The target is the lysozyme inhibitor LprI-like N-terminal domain-containing protein from Maricaulis.

Target sequence: MMLMSILAAATLFTAQGDKPVPAAARAMPQLSASDTVALCLGRRDGTSRACIGDFTEACIRLNEDGETNAGMIGCTAQELEAWDAALNEAYDALRARHDGTRATALRDAQRAWIAKRDADCAFLASIFEGGSHASLEQTSCLMTETAERTIVLRDWSENYPPF

Starting minibinder: PPWRRARSDDDDDEWIERQIEFARYGLGEMAEQARSGGPGAMSEKDRKLFQKLLQVLAALEAAREERRRRR

Computed backbone of the complex, before any changes:
Amino acid sequence: MMLMSILAAATLFTAQGDKPVPAAARAMPQLSASDTVALCLGRRDGTSRACIGDFTEACIRLNEDGETNAGMIGCTAQELEAWDAALNEAYDALRARHDGTRATALRDAQRAWIAKRDADCAFLASIFEGGSHASLEQTSCLMTETAERTIVLRDWSENYPPF
Amino acid sequence: PPWRRARSDDDDDEWIERQIEFARYGLGEMAEQARSGGPGAMSEKDRKLFQKLLQVLAALEAAREERRRRR
């Protein structure tokens, strides 16, 4: 509690010496999932994989019910949504650089990857025999795999320029 | 994933340090992009993100300082 109160006070700097505010009003300002993903993808030292899950961890730590199973699933789903948007953007950008047979091959590769991701994550979730733990495992798997693929597509765009 | 670990005061301190380094690195990359791209290289979206990241960094540094005082 004191970490969140101090961060809110530091962020708002005009709030000082007052009685405690409600927990929601004391939340530290935090980056949105899409801002966090954008910063992660902007790293030019090859470390974008190291920040997969960063929004989720912040969301779990900083939100009142974040450490409940439902809270963890919700935080992970927000990051998954951001990575899915980044994936679609990376795929569209890569697709625009190719035509004909190469564009078809890229689409086929992406479809195969989607099928593999979905199957792998469904298998991992099945190990937990249902419930909120299985849902968290599936959502975490989908988030991580989607993030990894986004980085791969960005690497292909950046490392294989037109020759 | 890191968010599945049991939390402790040392873990929270380590997390704060990681967030400070993430924010500083992001600011540095955005500043370098702006310098190398010349005037107008930063979009309005980029400028808003840069300012938000400065605010987040300031809050993180304040949290680190407060935790140090209480130890």

Every structure and binding outcome here is a computed prediction, not a measurement.

The first mutant is G26A+E29I. In the binder's first helix, G26 grazes target L39 and E29 forms a salt bridge with target R44. Predicted binding is about the same, so the starting design remains the parent sequence, meaning the best so far and the base for the next mutant. In a shifted pose, A26 still only grazes L39, while I29 rests against R44. The salt bridge may be dispensable, though the two replacements could also offset each other.

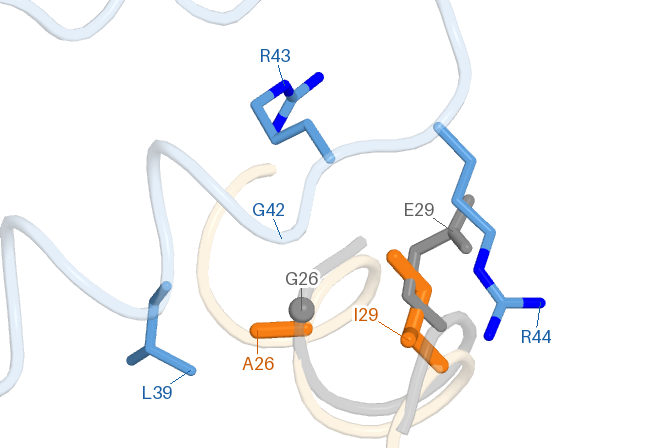
G26A+E29I near target L39, G42, R43 and R44, with old side chains in gray, new ones in orange and target residues in blue. Dashes in these pictures mark polar contacts in a single prediction; only those that persist from model to model count as bonds in the text.

A6R changes a residue in the binder's N-terminal loop that has no steady target contact. The mutant performs much like the parent sequence in silico and is not kept. The pose shifts, but R6 finds no lasting partner either, which probably explains why the added charge matters little.

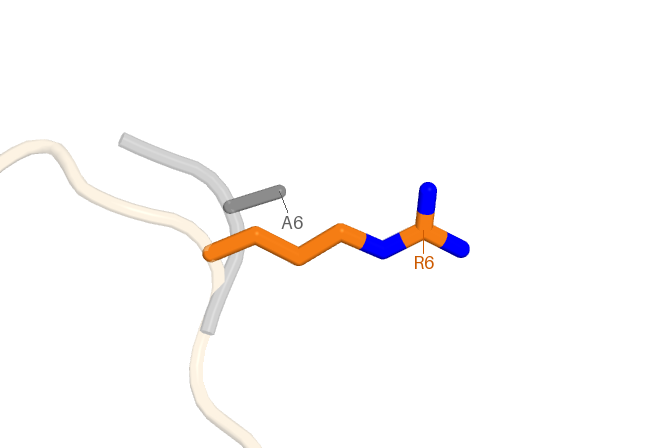
A6R, with no target residue close enough to be drawn.

Y25W+L49F alters both binder helices. Y25 lies against target R43 and D45 and hydrogen-bonds to D45, while L49, in the second helix, touches target D35 and L39. Predicted binding is far weaker, and the pair is dropped. No reliable pose emerges, so there are no new contacts to read. Both side chains grow and may crowd the interface, but neither can be blamed individually.

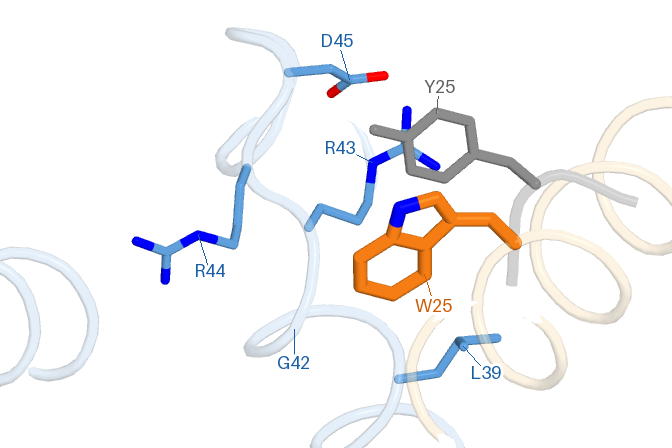
Y25W beside target L39, G42, R43, R44 and D45.

L49M+A59G replaces the same leucine, next to target D35 and L39, along with a second-helix alanine that touches target P29. This mutant underperforms by a wide margin in silico and is discarded. M49 keeps the leucine's partners, but G59 only brushes target M28, and the shifted pose brings binder L27 against target I6. Glycine removes a methyl group and tends to loosen helices, while methionine is more flexible than leucine, so either could contribute.

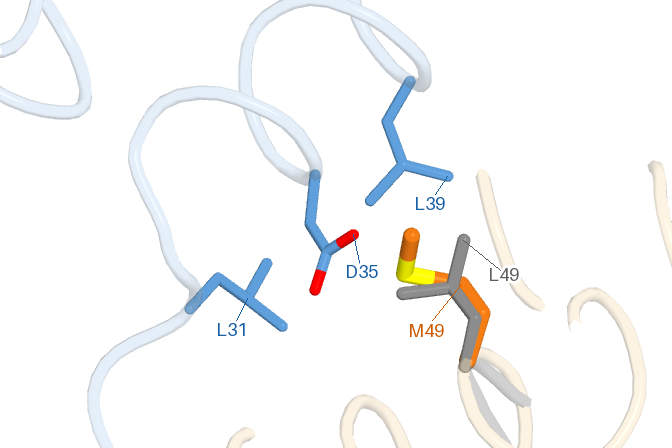
L49M with target L31, D35 and L39, the old binder overlaid on the new pose.

In R7M+F22E, the loop arginine starts out salt-bridged to target E67 and against the like-charged target R61. F22, in the first helix, contacts target L39 and C51. The mutant is predicted to bind more weakly and is not kept. M7 barely reaches R61, and E22 pairs with target R43. As the pose shifts, binder W15 leaves target R61 and L62. The new salt bridge apparently cannot make up for the lost nonpolar contacts and the lost pairing with E67.

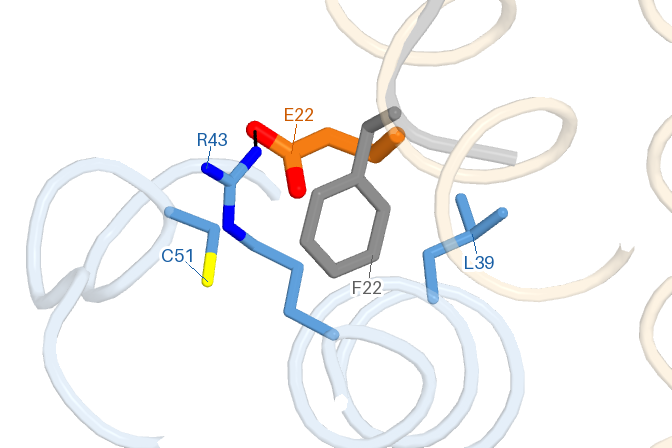
F22E with target L39, R43 and C51, the old binder overlaid on the new pose.

K52N+E66R changes two second-helix residues. K52 lies along target L31 and salt-bridges to target D35, whereas E66 has no steady contact. Predicted binding is weaker, so the parent sequence stays. N52 hydrogen-bonds to D35 but no longer reaches L31, R66 finds no partner, and binder F22 loses target C51 in the shifted pose. Position 52 is the likelier cause, although this pair cannot establish that.

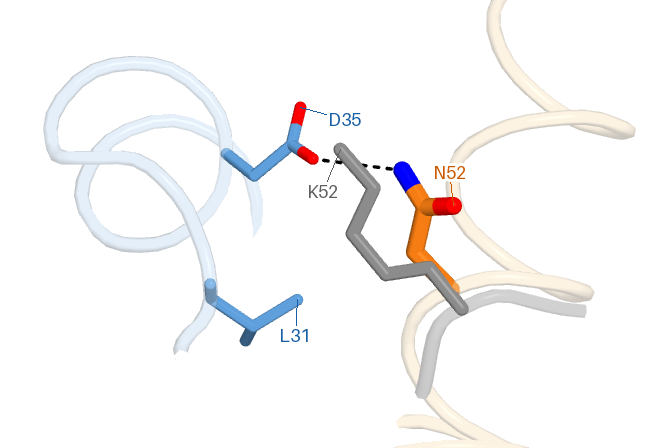
K52N beside target L31 and D35.

L49D+R70K combines the leucine that touches target D35 and L39 with a C-terminal arginine that has no lasting contact. The result is expected to be a weaker binder and is set aside. It adopts a different pose, with D49 making no steady contact and K70 grazing target R26. A carboxylate is plausibly a poor neighbor for both acidic D35 and nonpolar L39.

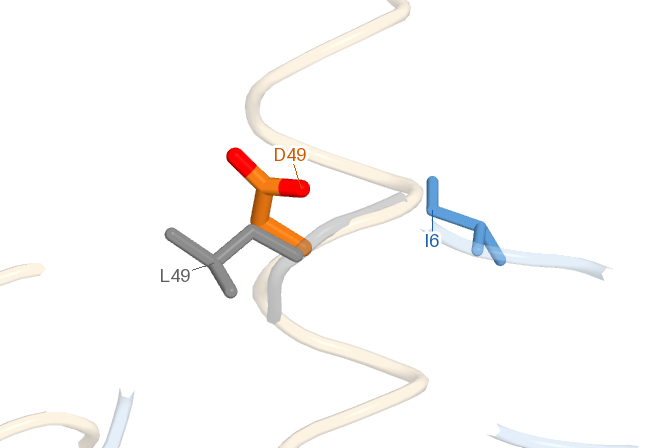
L49D with target I6, the old binder overlaid on the new pose.

W15Q+R70I pairs another replacement of that free arginine with one in the first helix, where W15 spans target E57, A58, R61 and L62. It is predicted to bind far more weakly and is dropped. Q15 keeps A58, R61 and L62 but loses E57, and I70 has no steady contact. The pose shifts, and the binder's loop loses its salt bridges to target E67 and E137. A likely reading is that the broad indole ring seats this end of the binder better than a flexible amide.

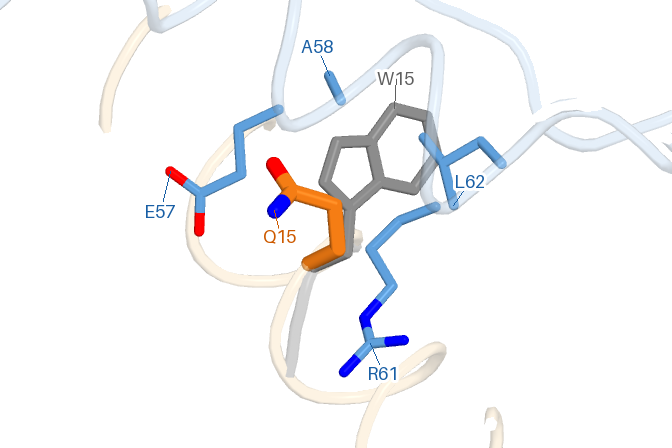
W15Q with target E57, A58, R61 and L62, the old binder overlaid on the new pose.

E29A on its own removes the glutamate that pairs with target R44. It outperforms the starting design in silico and becomes the parent sequence. The pose shifts and A29 has no steady contact, so no new interaction at this position explains the gain. Alanine favors helices, and an exposed salt bridge is often worth little, which would also fit the neutral result with G26A+E29I.

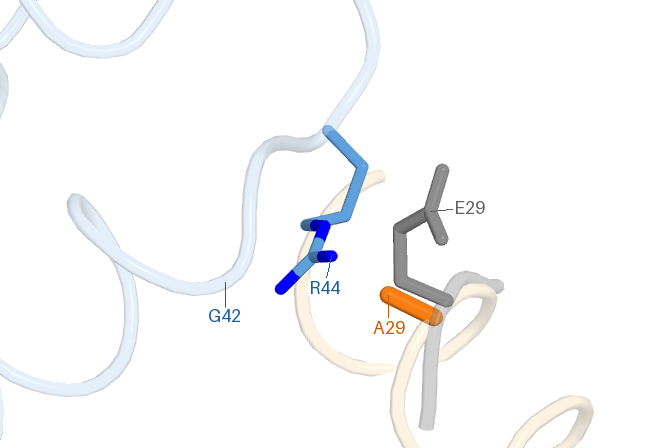
E29A near target G42 and R44.

K52N is now tested alone on this parent sequence, where the lysine contacts target L31 and D35. Predicted binding is far weaker, and the lysine stays. N52 again hydrogen-bonds to D35 without reaching L31, while binder F22 loses target C51 and binder Y25 no longer rests against target D45. This time the replacement is isolated. Lysine offers a long hydrocarbon stem as well as a charge, and asparagine seems to substitute for neither.

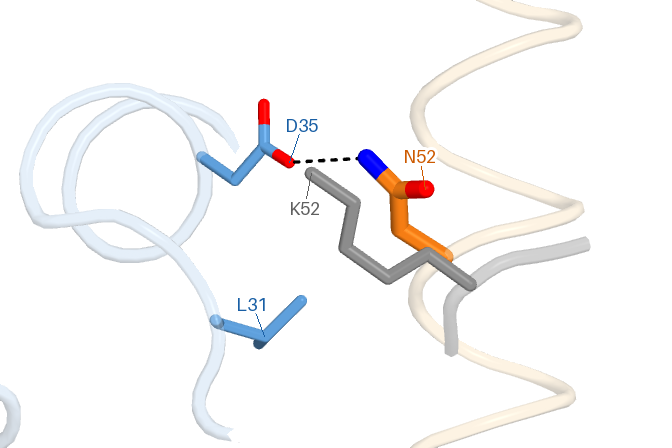
K52N alone, with target L31 and D35.

D11K+V56D changes a first-helix aspartate that by now only grazes target R61, and a second-helix valine that sits against target P29 and L31. The mutant is expected to be a much weaker binder and is discarded. K11 has no steady contact, D56 keeps only P29, and the N-terminal loop rearranges as the pose shifts. An acid on a nonpolar patch is probably costly, and a lysine near R61 may add repulsion.

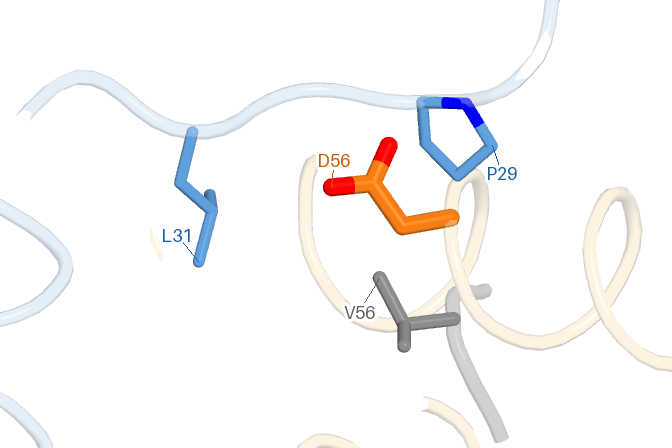
V56D beside target P29 and L31.

A23V+R67M replaces one residue in each helix, neither in steady contact with the target. Predicted binding is stronger, and this becomes the parent sequence. V23 still has no target partner, but M67 and its neighbor E66 now lie against target P22. Binder F22 adds target C40, and binder K52 adds target P29, while V56 lets go of target L31. Methionine against a proline ring is an appealing explanation, but V23 could also help by adjusting how the helices sit together.

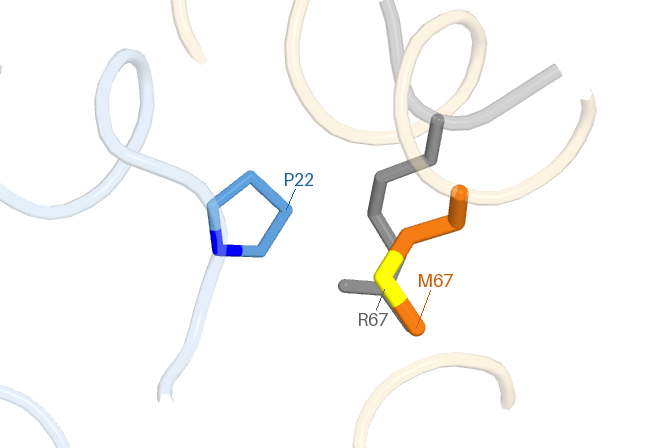
R67M beside target P22.

In F22M+Q55E, the phenylalanine starts among target T36, L39, C40 and C51, and the second-helix glutamine rests on target P29. This mutant strongly underperforms in silico and is not kept. M22 retains only L39, E55 merely brushes P29, and binder K52 trades P29 and a hydrogen bond to the target Q30 backbone for a salt bridge with D35. Together with R7M+F22E, this suggests that the site prefers an aromatic ring, though position 22 is never changed alone.

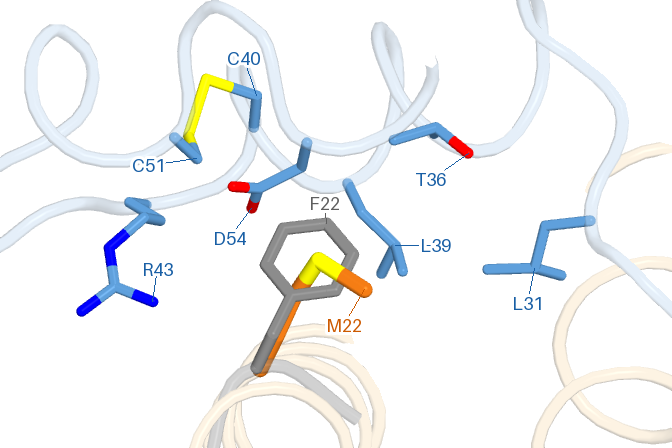
F22M with target L31, T36, L39, C40, R43, C51 and D54.

W15F+Y25F changes two first-helix aromatics. W15 covers target E57, A58, R61 and L62, while Y25 lies against target R43 and D45 and hydrogen-bonds to the R44 backbone. Predicted binding is much weaker, so both originals stay. F15 keeps the tryptophan's partners and adds target V21, but F25 retains only R43, and binder E21 loses its salt bridge to R43. The missing tyrosine hydroxyl is the most visible explanation, although the smaller ring at 15 may also matter.

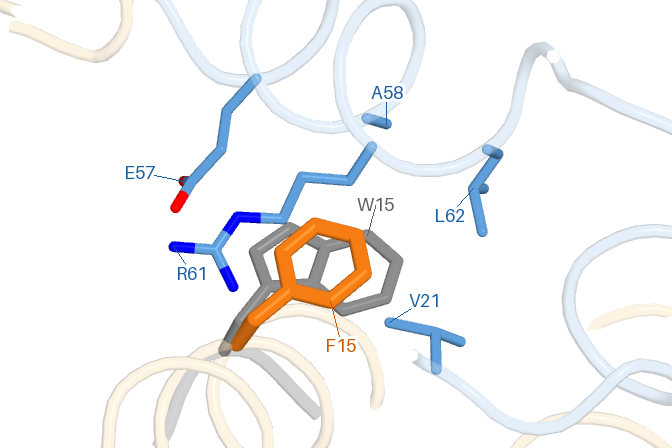
W15F with target V21, E57, A58, R61 and L62.

P1M replaces the binder's first residue, which lightly touches target S140. Predicted binding is essentially unchanged, and the parent sequence stays. M1 has no steady contact, binder R4 loses its salt bridge to target E137, and binder R7 regains contact with target R61. The tip of the loop probably contributes little.

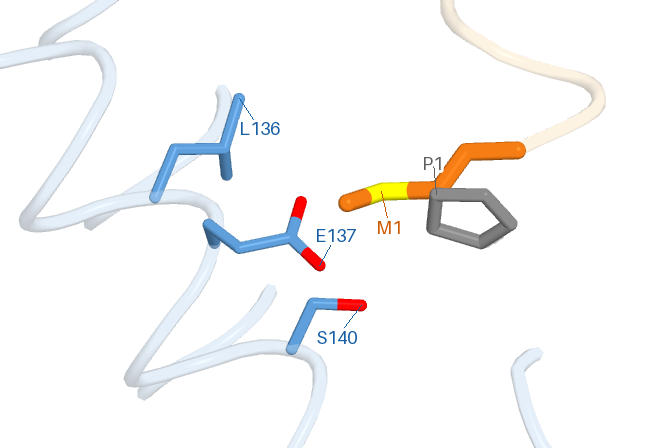
P1M near target L136, E137 and S140.

Q19M+A29V changes two first-helix residues that lack steady target contacts. The mutant is predicted to bind more tightly and becomes the parent sequence. M19 still has no partner, and V29 just reaches target G42 and R44. Elsewhere, binder W15 adds target A25, and the backbone of binder D11 hydrogen-bonds to target R61. The direct contacts explain little, so the benefit may come from better seating of the helix, and it cannot be assigned to either replacement.

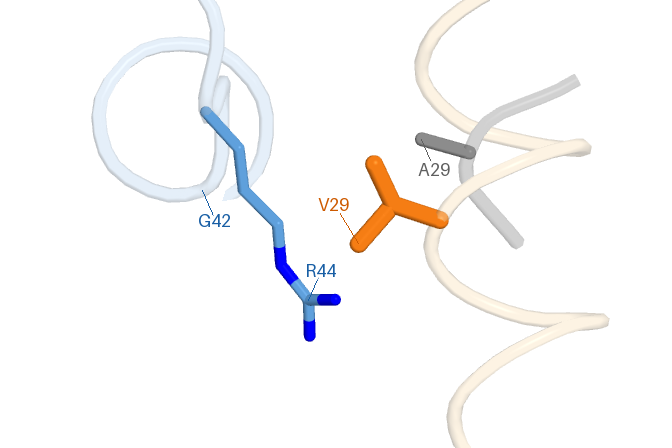
A29V near target G42 and R44.

That mutant is the best overall. It carries Q19M+A23V+E29V+R67M relative to the start, has a confidently modelled interface, and is expected to be a far stronger binder.

Final sequence: PPWRRARSDDDDDEWIERMIEFVRYGLGVMAEQARSGGPGAMSEKDRKLFQKLLQVLAALEAAREEMRRRR

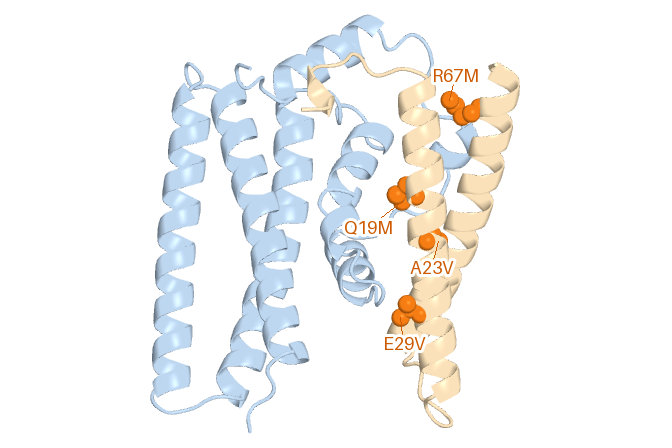
The final complex, with the target in pale blue, the binder in pale orange and side chains that differ from the start as orange spheres.

For this target, the predictions favor a first helix with tryptophan at 15 over target A58, R61 and L62, phenylalanine at 22 against target L39, C40 and C51, and tyrosine at 25 hydrogen-bonding near target R44 and D45. Around these, binder R7, D12, R18 and E21 pair with target E67, R61, E57 and R43, respectively.

In the second helix, they favor nonpolar L49, L53, V56, A59 and L60 facing target M28, P29, L31 and L39, with a long lysine at 52 reaching target P29 and L31. Small nonpolar residues suit position 29, and M19, V23 and M67 belong to favorable pairs, with M67 extending the interface to target P22.

The clearest thing to avoid is asparagine at 52. On the evidence of paired replacements, the predictions also disfavor swapping the aromatics at 15, 22 and 25, replacing L49, or putting an acid at 56 or glycine at 59. Overall, well-fitted nonpolar contact appears to count for more here than an extra salt bridge.